# Nanobody variants against ribosomal protein uL23

The target is large ribosomal subunit protein uL23 from Natranaerobius thermophilus.

Target sequence: MDPRDVIIKPWITEQSTDQMEENKYTFVVAKDANKTQIKDAVQKLFGVKVKQVNTMNMKGKPKRLGIYQGKTPSWKKAIITLTDDSKAIDLFE

Starting nanobody, numbered sequentially along the chain: QLQLVESGGGLVQAGGSMRLSCAASRNVNINLYGWHRQAPGKQRELVAKIAKRYIYYADSVKGRFTISRDNTKNTVYLQMNSLKVEDTAVYYCAALLEYEDDGYWGQGTQVTVSS

The two are predicted to dock like this:
Amino acid sequence: MDPRDVIIKPWITEQSTDQMEENKYTFVVAKDANKTQIKDAVQKLFGVKVKQVNTMNMKGKPKRLGIYQGKTPSWKKAIITLTDDSKAIDLFE
Amino acid sequence: QLQLVESGGGLVQAGGSMRLSCAASRNVNINLYGWHRQAPGKQRELVAKIAKRYIYYADSVKGRFTISRDNTKNTVYLQMNSLKVEDTAVYYCAALLEYEDDGYWGQGTQVTVSS
Repeated sequence: MDPRDVIIKPWITEQSTDQMEENKYTFVVAKDANKTQIKDAVQKLFGVKVKQVNTMNMKGKPKRLGIYQGKTPSWKKAIITLTDDSKAIDLFE
Repeated sequence: QLQLVESGGGLVQAGGSMRLSCAASRNVNINLYGWHRQAPGKQRELVAKIAKRYIYYADSVKGRFTISRDNTKNTVYLQMNSLKVEDTAVYYCAALLEYEDDGYWGQGTQVTVSS
């Protein structure tokens, strides 16, 4: 599976950027990706050493566009912990 | 549309100091600033990045470079001390905003370190 099909985009929030202090990086990943696929994809894409992958299924949130009411899509979050001797991930691409 | 403008580059002697600045065009909450550099014939590399509670430096610049930010001016800085000829490069400012896919990049500023 192409690593770019597994790792969709970085997930940038105040919390996720602060977690880089703990060598943690947060991404949106393919819903059907497992932890092994995510680990392999991250190591291939960024040339880093992964210690641990944690995943969460995230619910869509209610959203209003004028008179229409809908929901943002559900998605899968991955938090990647790098080994202490790994280089950092460059999130700026 | 966010624009980033670098300034402060130029020519400096080895062992010298220089401060780069990068001003964002709007008063927005920027989650992550970064400085990258690209030397002639080399790939662009991350030099430093700064979030609210996190600062990173590449091994090649640790102890010599300091990244800082002034949120009241929407500006990030790179203080470069003990400069070496190998620090010669075009330096680029980058920023990531909350919930955005791609970073914003400046046009770059040349830093040349002469022996």

Every structure and binding outcome described here is a computational prediction, not a measurement.

Round 1. If we mutate asparagine 31 to glutamate, glycine 34 to arginine and tyrosine 54 to serine, we see much looser predicted binding. In the starting binder, Asn31 and Gly34 of CDR1 meet target Ile12 and graze target Phe92, respectively, while Tyr54 of CDR2 lies against target Met20 and Glu21. The variant cannot be placed reliably. Arginine may be too large beside Phe92, but the mutations' effects cannot be separated.

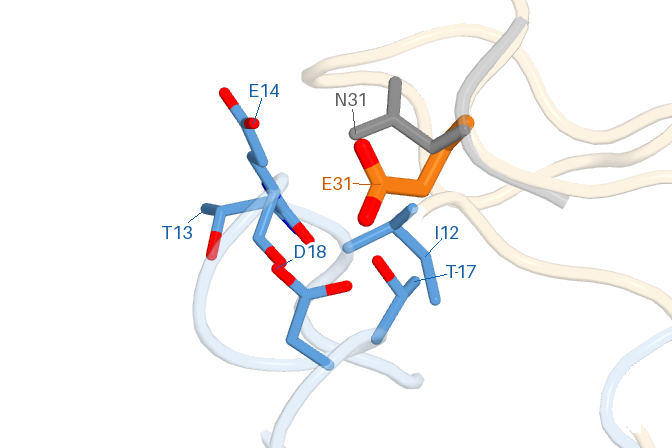
Asparagine 31 to glutamate, laid onto the earlier pose, with the old side chain gray, the new one orange and target Ile12, Thr13, Glu14, Thr17 and Asp18 blue. In every panel, a dashed line is a polar contact in that particular model; the description keeps to bonds found in a majority of the models.

Round 2. Predicted binding by the tyrosine 54 to alanine variant surpasses that of the starting design. Ala54 keeps the contacts with target Met20 and Glu21, and now touches target Asp18 and hydrogen-bonds to it through the binder backbone. Binder Ala51 and Lys52 also engage Asp18, and binder Lys49 reaches Met20, although salt bridges to target Glu14 and Lys9 are lost. Removing the ring probably lets CDR2 settle closer to the target helix. Ala54 is carried forward.

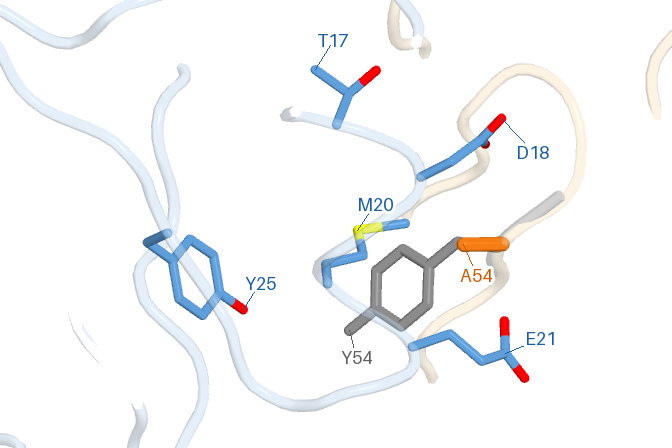
Tyrosine 54 to alanine, with target Asp18, Met20 and Glu21.

Round 3. In the asparagine 31 to tyrosine variant, modelled recognition of the target is poorer than in the best design so far. This CDR1 residue keeps its contacts with target Ile12 and Thr13 and adds Glu14. However, binder Arg53 loses its salt bridge to Glu14, and binder Asp101 leaves target Lys9. The ring seems to disturb more than it adds, and Asn31 stays.

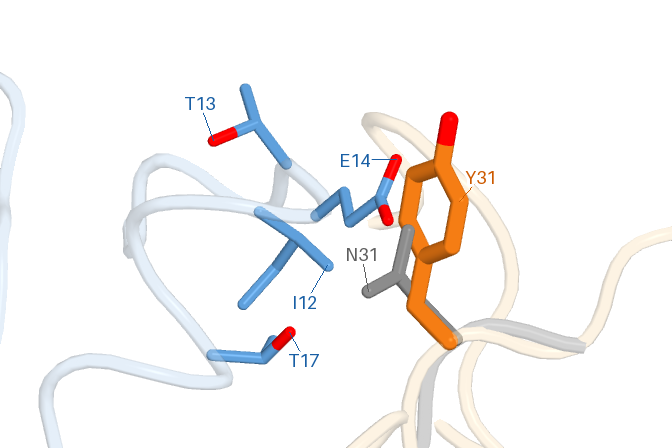
Asparagine 31 to tyrosine, with target Ile12, Thr13 and Glu14.

Round 4. After mutation of lysine 52 to tyrosine, the binder shows a large loss in predicted affinity relative to the best design so far. Lys52 in CDR2 rests against target Glu14, and its backbone hydrogen-bonds to target Asp18. The variant has no dependable bound structure. A flexible, positive side chain plausibly suits this acidic helix better than a neutral ring.

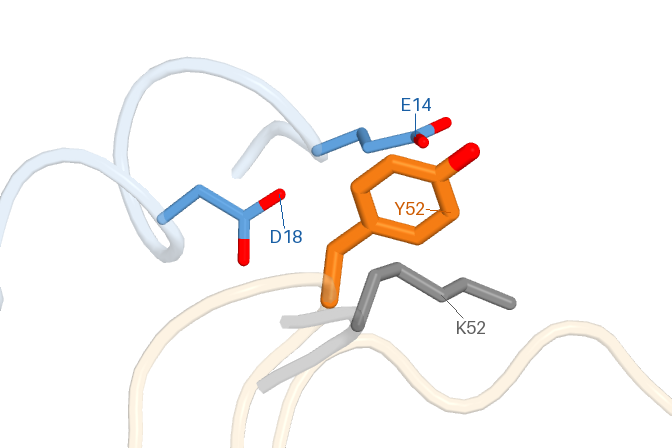
Lysine 52 to tyrosine, laid onto the earlier pose, with target Glu14 and Asp18.

Round 5. Relative to the best design so far, glycine 34 to methionine is predicted to make the nanobody a much poorer binder. Gly34 only grazes target Phe92, and with methionine the binding position becomes uncertain. Glycine's lack of a side chain may leave room for the target's ring, which also fits the arginine result in round 1.

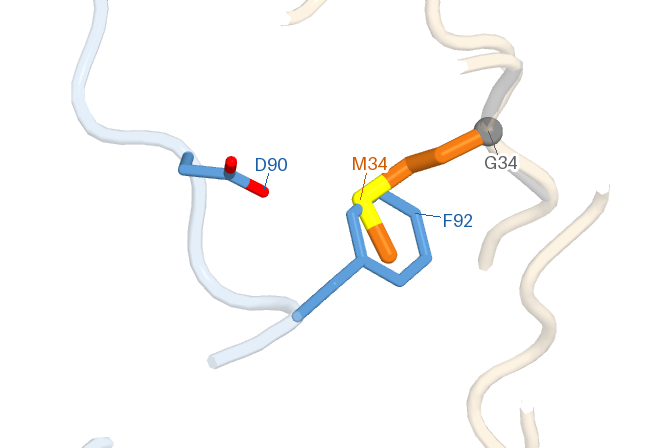
Glycine 34 to methionine, laid onto the earlier pose, with target Asp90 and Phe92.

Round 6. The mutation is alanine 94 to tyrosine, and computed affinity worsens sharply against the best design so far. The methyl group of Ala94, at the base of CDR3, sits against target Phe92. No convincing complex emerges with tyrosine, whose ring probably competes for the space that Phe92 occupies.

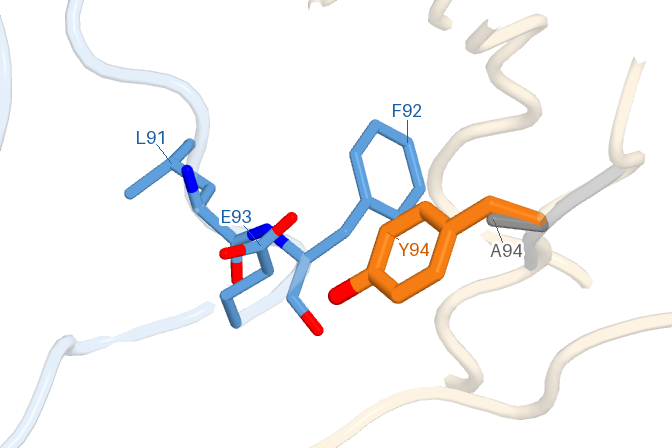
Alanine 94 to tyrosine, laid onto the earlier pose, with target Leu91, Phe92 and Glu93.

Round 7. If we mutate isoleucine 55 to threonine, predicted binding holds about steady. Either residue at this CDR2 position hydrogen-bonds to target Glu21 through its backbone, which may explain why the side chain matters little. The best design so far keeps Ile55.

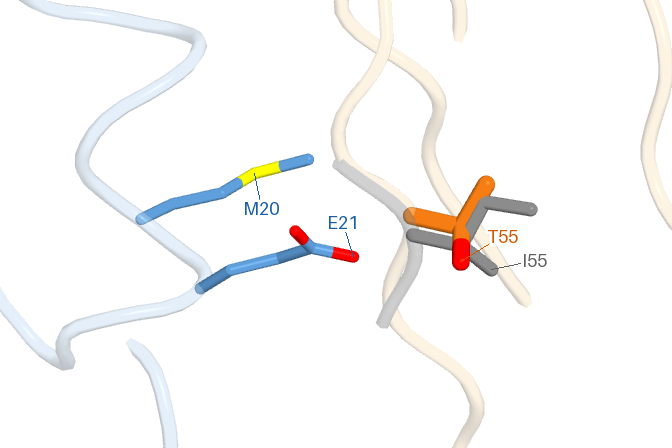
Isoleucine 55 to threonine, with target Met20 and Glu21.

Round 8. Modelled binding by the tyrosine 33 to phenylalanine variant resembles that of the best design so far. This CDR1 residue makes only glancing contact with target Phe92 in both cases, so the hydroxyl appears to contribute little to the interface. Tyr33 stays.

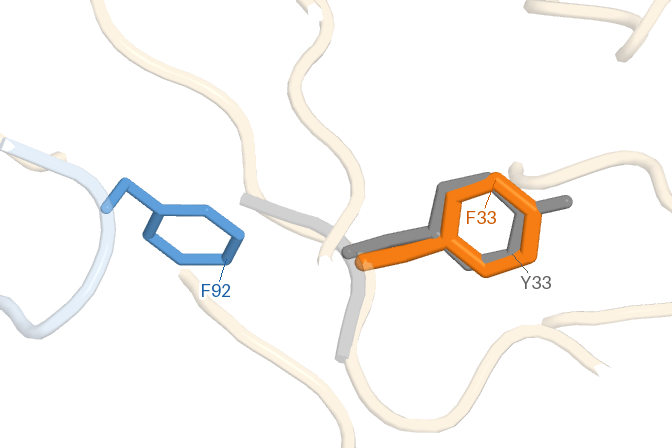
Tyrosine 33 to phenylalanine, with target Phe92.

Round 9. In the glycine 103 to alanine variant, predicted recognition of the target is better than in the best design so far. Gly103 in CDR3 shares a backbone-to-backbone hydrogen bond with target Phe92, whereas alanine nestles against that residue. The added methyl group probably fills a small hydrophobic gap, outweighing the loss of that bond and of binder Leu96's contact with target Ile12. Ala103 is carried forward with Ala54.

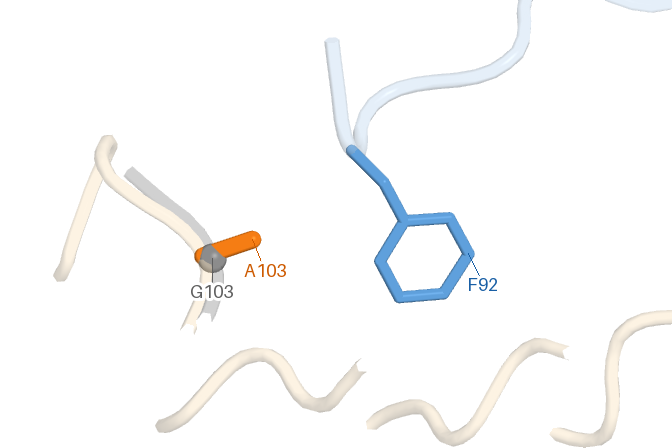
Glycine 103 to alanine, with target Phe92.

Round 10. After mutation of alanine 103 to tryptophan, expected affinity falls far below that of the best design so far. Alanine fits against target Phe92, but the tryptophan variant has no reliable placement. Together with round 9, this suggests a space that accepts a methyl group and cannot hold an indole ring.

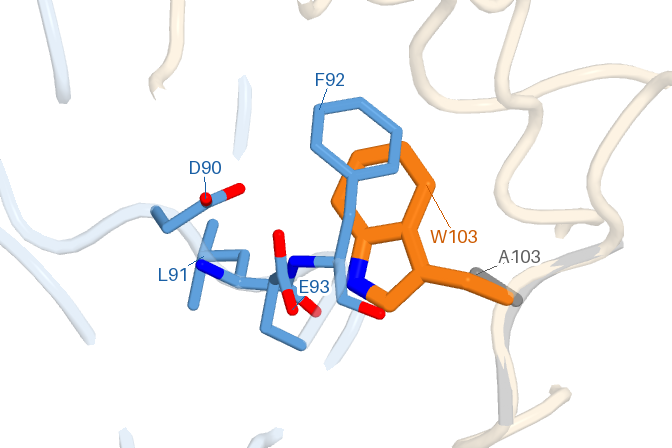
Alanine 103 to tryptophan, laid onto the earlier pose, with target Asp90, Leu91, Phe92 and Glu93.

Round 11. Isoleucine 55 to threonine, now with Ala103 present, makes a binder predicted to be about equivalent to the best design so far. Isoleucine just brushes target Met20, and threonine brushes Met20 and Glu21. As in round 7, the side chain seems peripheral, and the mutation is not kept.

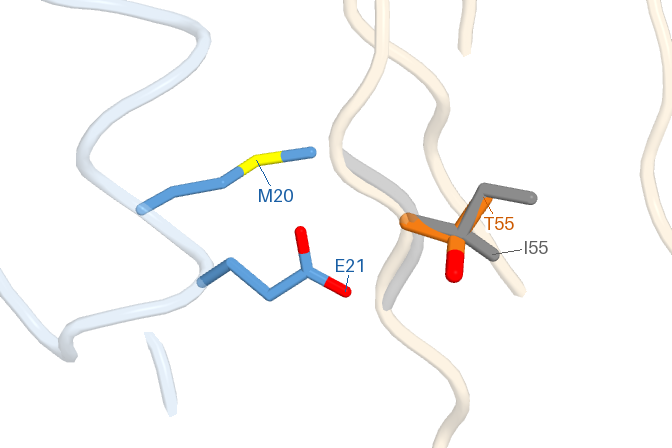
Isoleucine 55 to threonine, beside target Met20 and Glu21.

Round 12. The mutation is alanine 94 to glutamine, and computed affinity is far worse than for the best design so far. Ala94 touches target Phe92, while the variant yields no trustworthy complex. Glutamine is polar and flexible, yet fares like the aromatic tyrosine, so excess size is the likely shared problem.

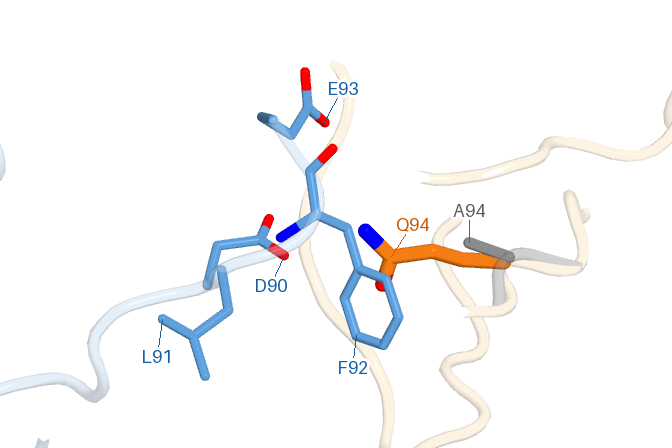
Alanine 94 to glutamine, laid onto the earlier pose, with target Asp90, Leu91, Phe92 and Glu93.

Round 13. If we mutate leucine 32 to tyrosine, alanine 51 to asparagine and aspartate 101 to methionine, we see much looser predicted binding. In the best design so far, Leu32 in CDR1 contacts target Met20, Leu91 and Phe92. Ala51 in CDR2 lies against target Thr17 and Asp18, and Asp101 in CDR3 meets target Lys9. The variant's bound arrangement is uncertain. Crowding at binder position 32 or 51 is plausible, but this round isolates no cause.

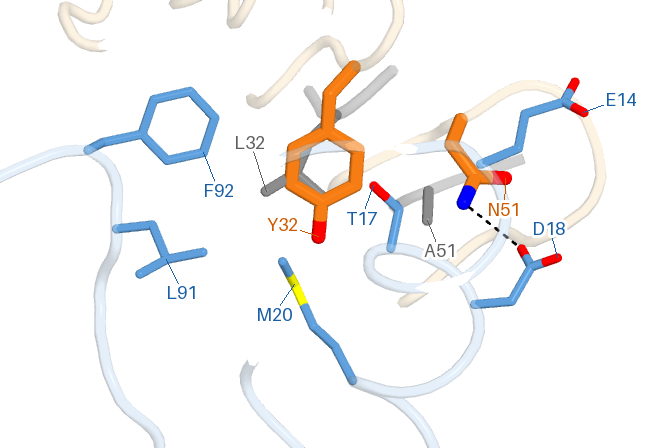
Leucine 32 to tyrosine and alanine 51 to asparagine, with target Thr17, Asp18, Met20, Leu91 and Phe92.

Round 14. Predicted binding by the leucine 96 to isoleucine variant resembles that of the best design so far. Both hydrophobic isomers at this CDR3 position lie against target Leu91 and Phe92. Isoleucine also reaches target Ile12, with no evident benefit, and Leu96 stays.

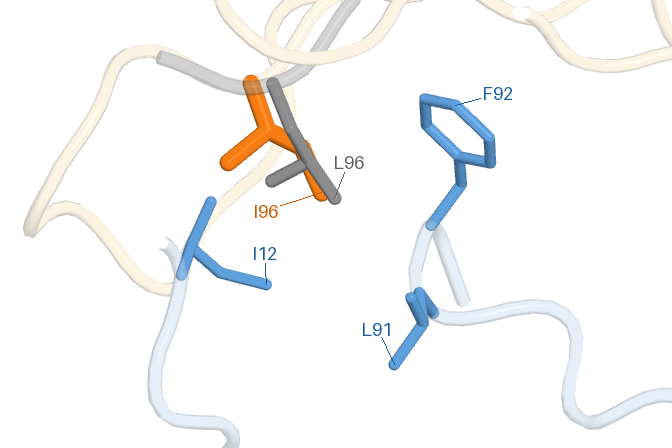
Leucine 96 to isoleucine, with target Ile12, Leu91 and Phe92.

Round 15. In the tyrosine 99 to phenylalanine variant, modelled recognition of the target is intact. Either residue in CDR3 rests on target Trp11 and Thr13 and forms a backbone-to-backbone hydrogen bond with target Ile12. These interactions apparently do not need the hydroxyl. The best design so far keeps Tyr99.

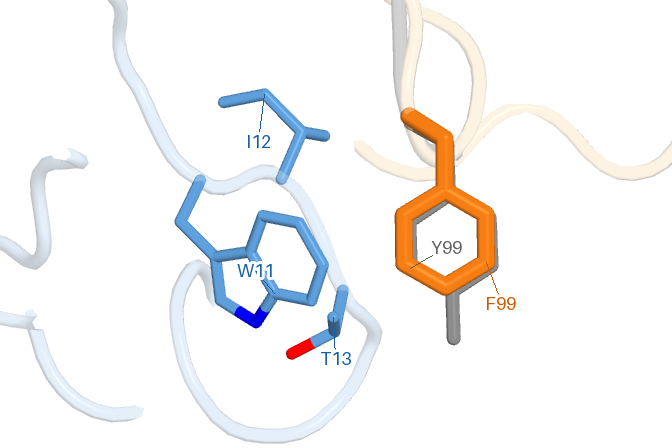
Tyrosine 99 to phenylalanine, with target Trp11, Ile12 and Thr13.

Round 16. After mutation of leucine 32 to tyrosine alone, the binder shows a large loss in predicted affinity relative to the best design so far. Tyrosine retains leucine's contacts with target Met20, Leu91 and Phe92 and adds Thr17, so the contacts do not explain the loss. A rigid ring with a polar tip may fit this hydrophobic patch badly. This mutation could account for round 13, though it does not clear the other two.

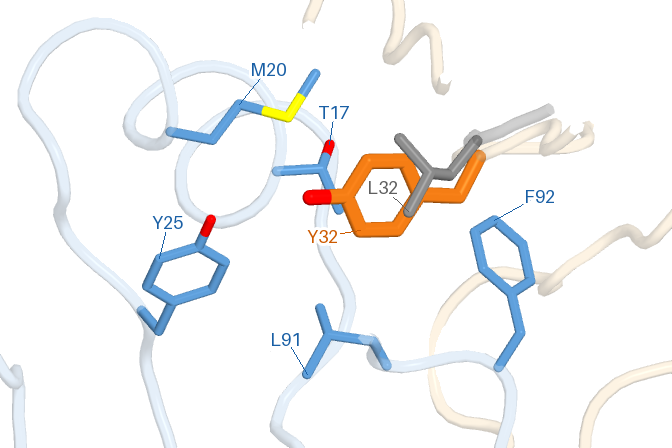
Leucine 32 to tyrosine, with target Thr17, Met20, Leu91 and Phe92.

Round 17. Relative to the best design so far, lysine 49 to tyrosine, leucine 96 to arginine and aspartate 101 to glutamine together make a better predicted binder. In CDR2, Tyr49 keeps lysine's contacts with target Met20 and Phe92 and its hydrogen bond to target Tyr25. It gains packing against target Tyr25 and Ala88 but loses the bond to the backbone of target Ile89. In CDR3, Arg96 still lies along target Leu91 and Phe92, reaches Ile12 and hydrogen-bonds to the Leu91 backbone. Binder Gln101 touches target Lys9 as aspartate does. Elsewhere, binder Arg53 gains a salt bridge to target Glu21, while binder Asn31, Ala51 and Lys52 lose interactions with target Thr13, Asp18 and Glu14, respectively. Tyrosine and arginine may help by combining packing with hydrogen bonding, but no mutation can be credited individually. All three are kept.

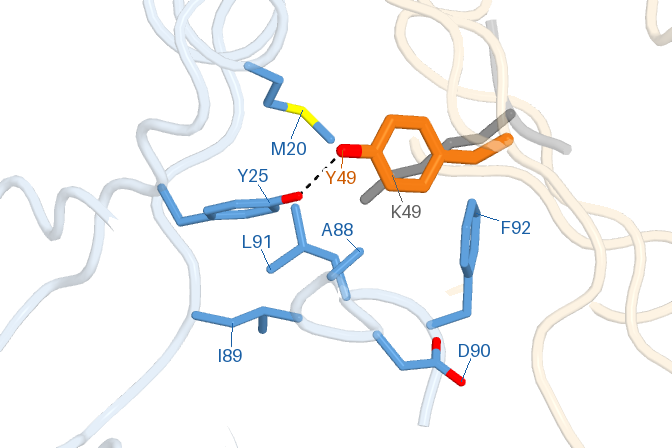
Lysine 49 to tyrosine, with target Met20, Tyr25, Ala88, Ile89 and Phe92.

The best design overall comes from round 17. It differs from the start by Tyr49, Ala54, Arg96, Gln101 and Ala103, and is predicted to bind far better, with a confidently modelled interface.

Final sequence: QLQLVESGGGLVQAGGSMRLSCAASRNVNINLYGWHRQAPGKQRELVAYIAKRAIYYADSVKGRFTISRDNTKNTVYLQMNSLKVEDTAVYYCAARLEYEQDAYWGQGTQVTVSS

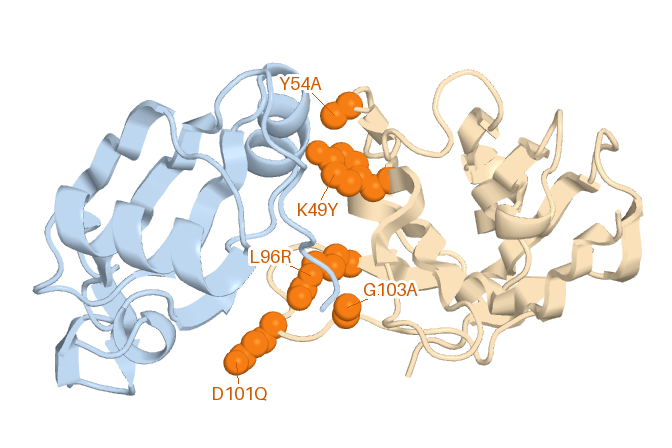
The whole final complex, with the target pale blue, the binder pale orange and the side chains that differ from the start as orange spheres.

The predictions favor a binder that surrounds target Phe92 closely while leaving it room. Binder Leu32, Tyr49, Ala94, Arg96 and Ala103 line this site, along with framework residues His36, Leu46 and Trp105. Size appears decisive: the preferred residues are leucine at 32, glycine at 34 and alanine at 94 and 103. Tyr49 and Arg96 are supported only as a set with Gln101. At the rim, binder His36 hydrogen-bonds to target Asp90, and binder Arg44 pairs with target Glu93, though no round tests these framework positions.

Along the target's acidic helix, the models favor small or positive CDR2 side chains. Binder Ala51 and Ala54 sit against the helix, while Lys52 and Arg53 form salt bridges with target Glu14, Asp18 and Glu21. At binder position 99, either tyrosine or phenylalanine serves against the target loop from Trp11 to Thr13, and the mutations tried at binder positions 33 and 55 make little difference. The predictions argue against tyrosine at binder positions 31, 32, 52 and 54, and against long or bulky side chains at 34, 94 and 103.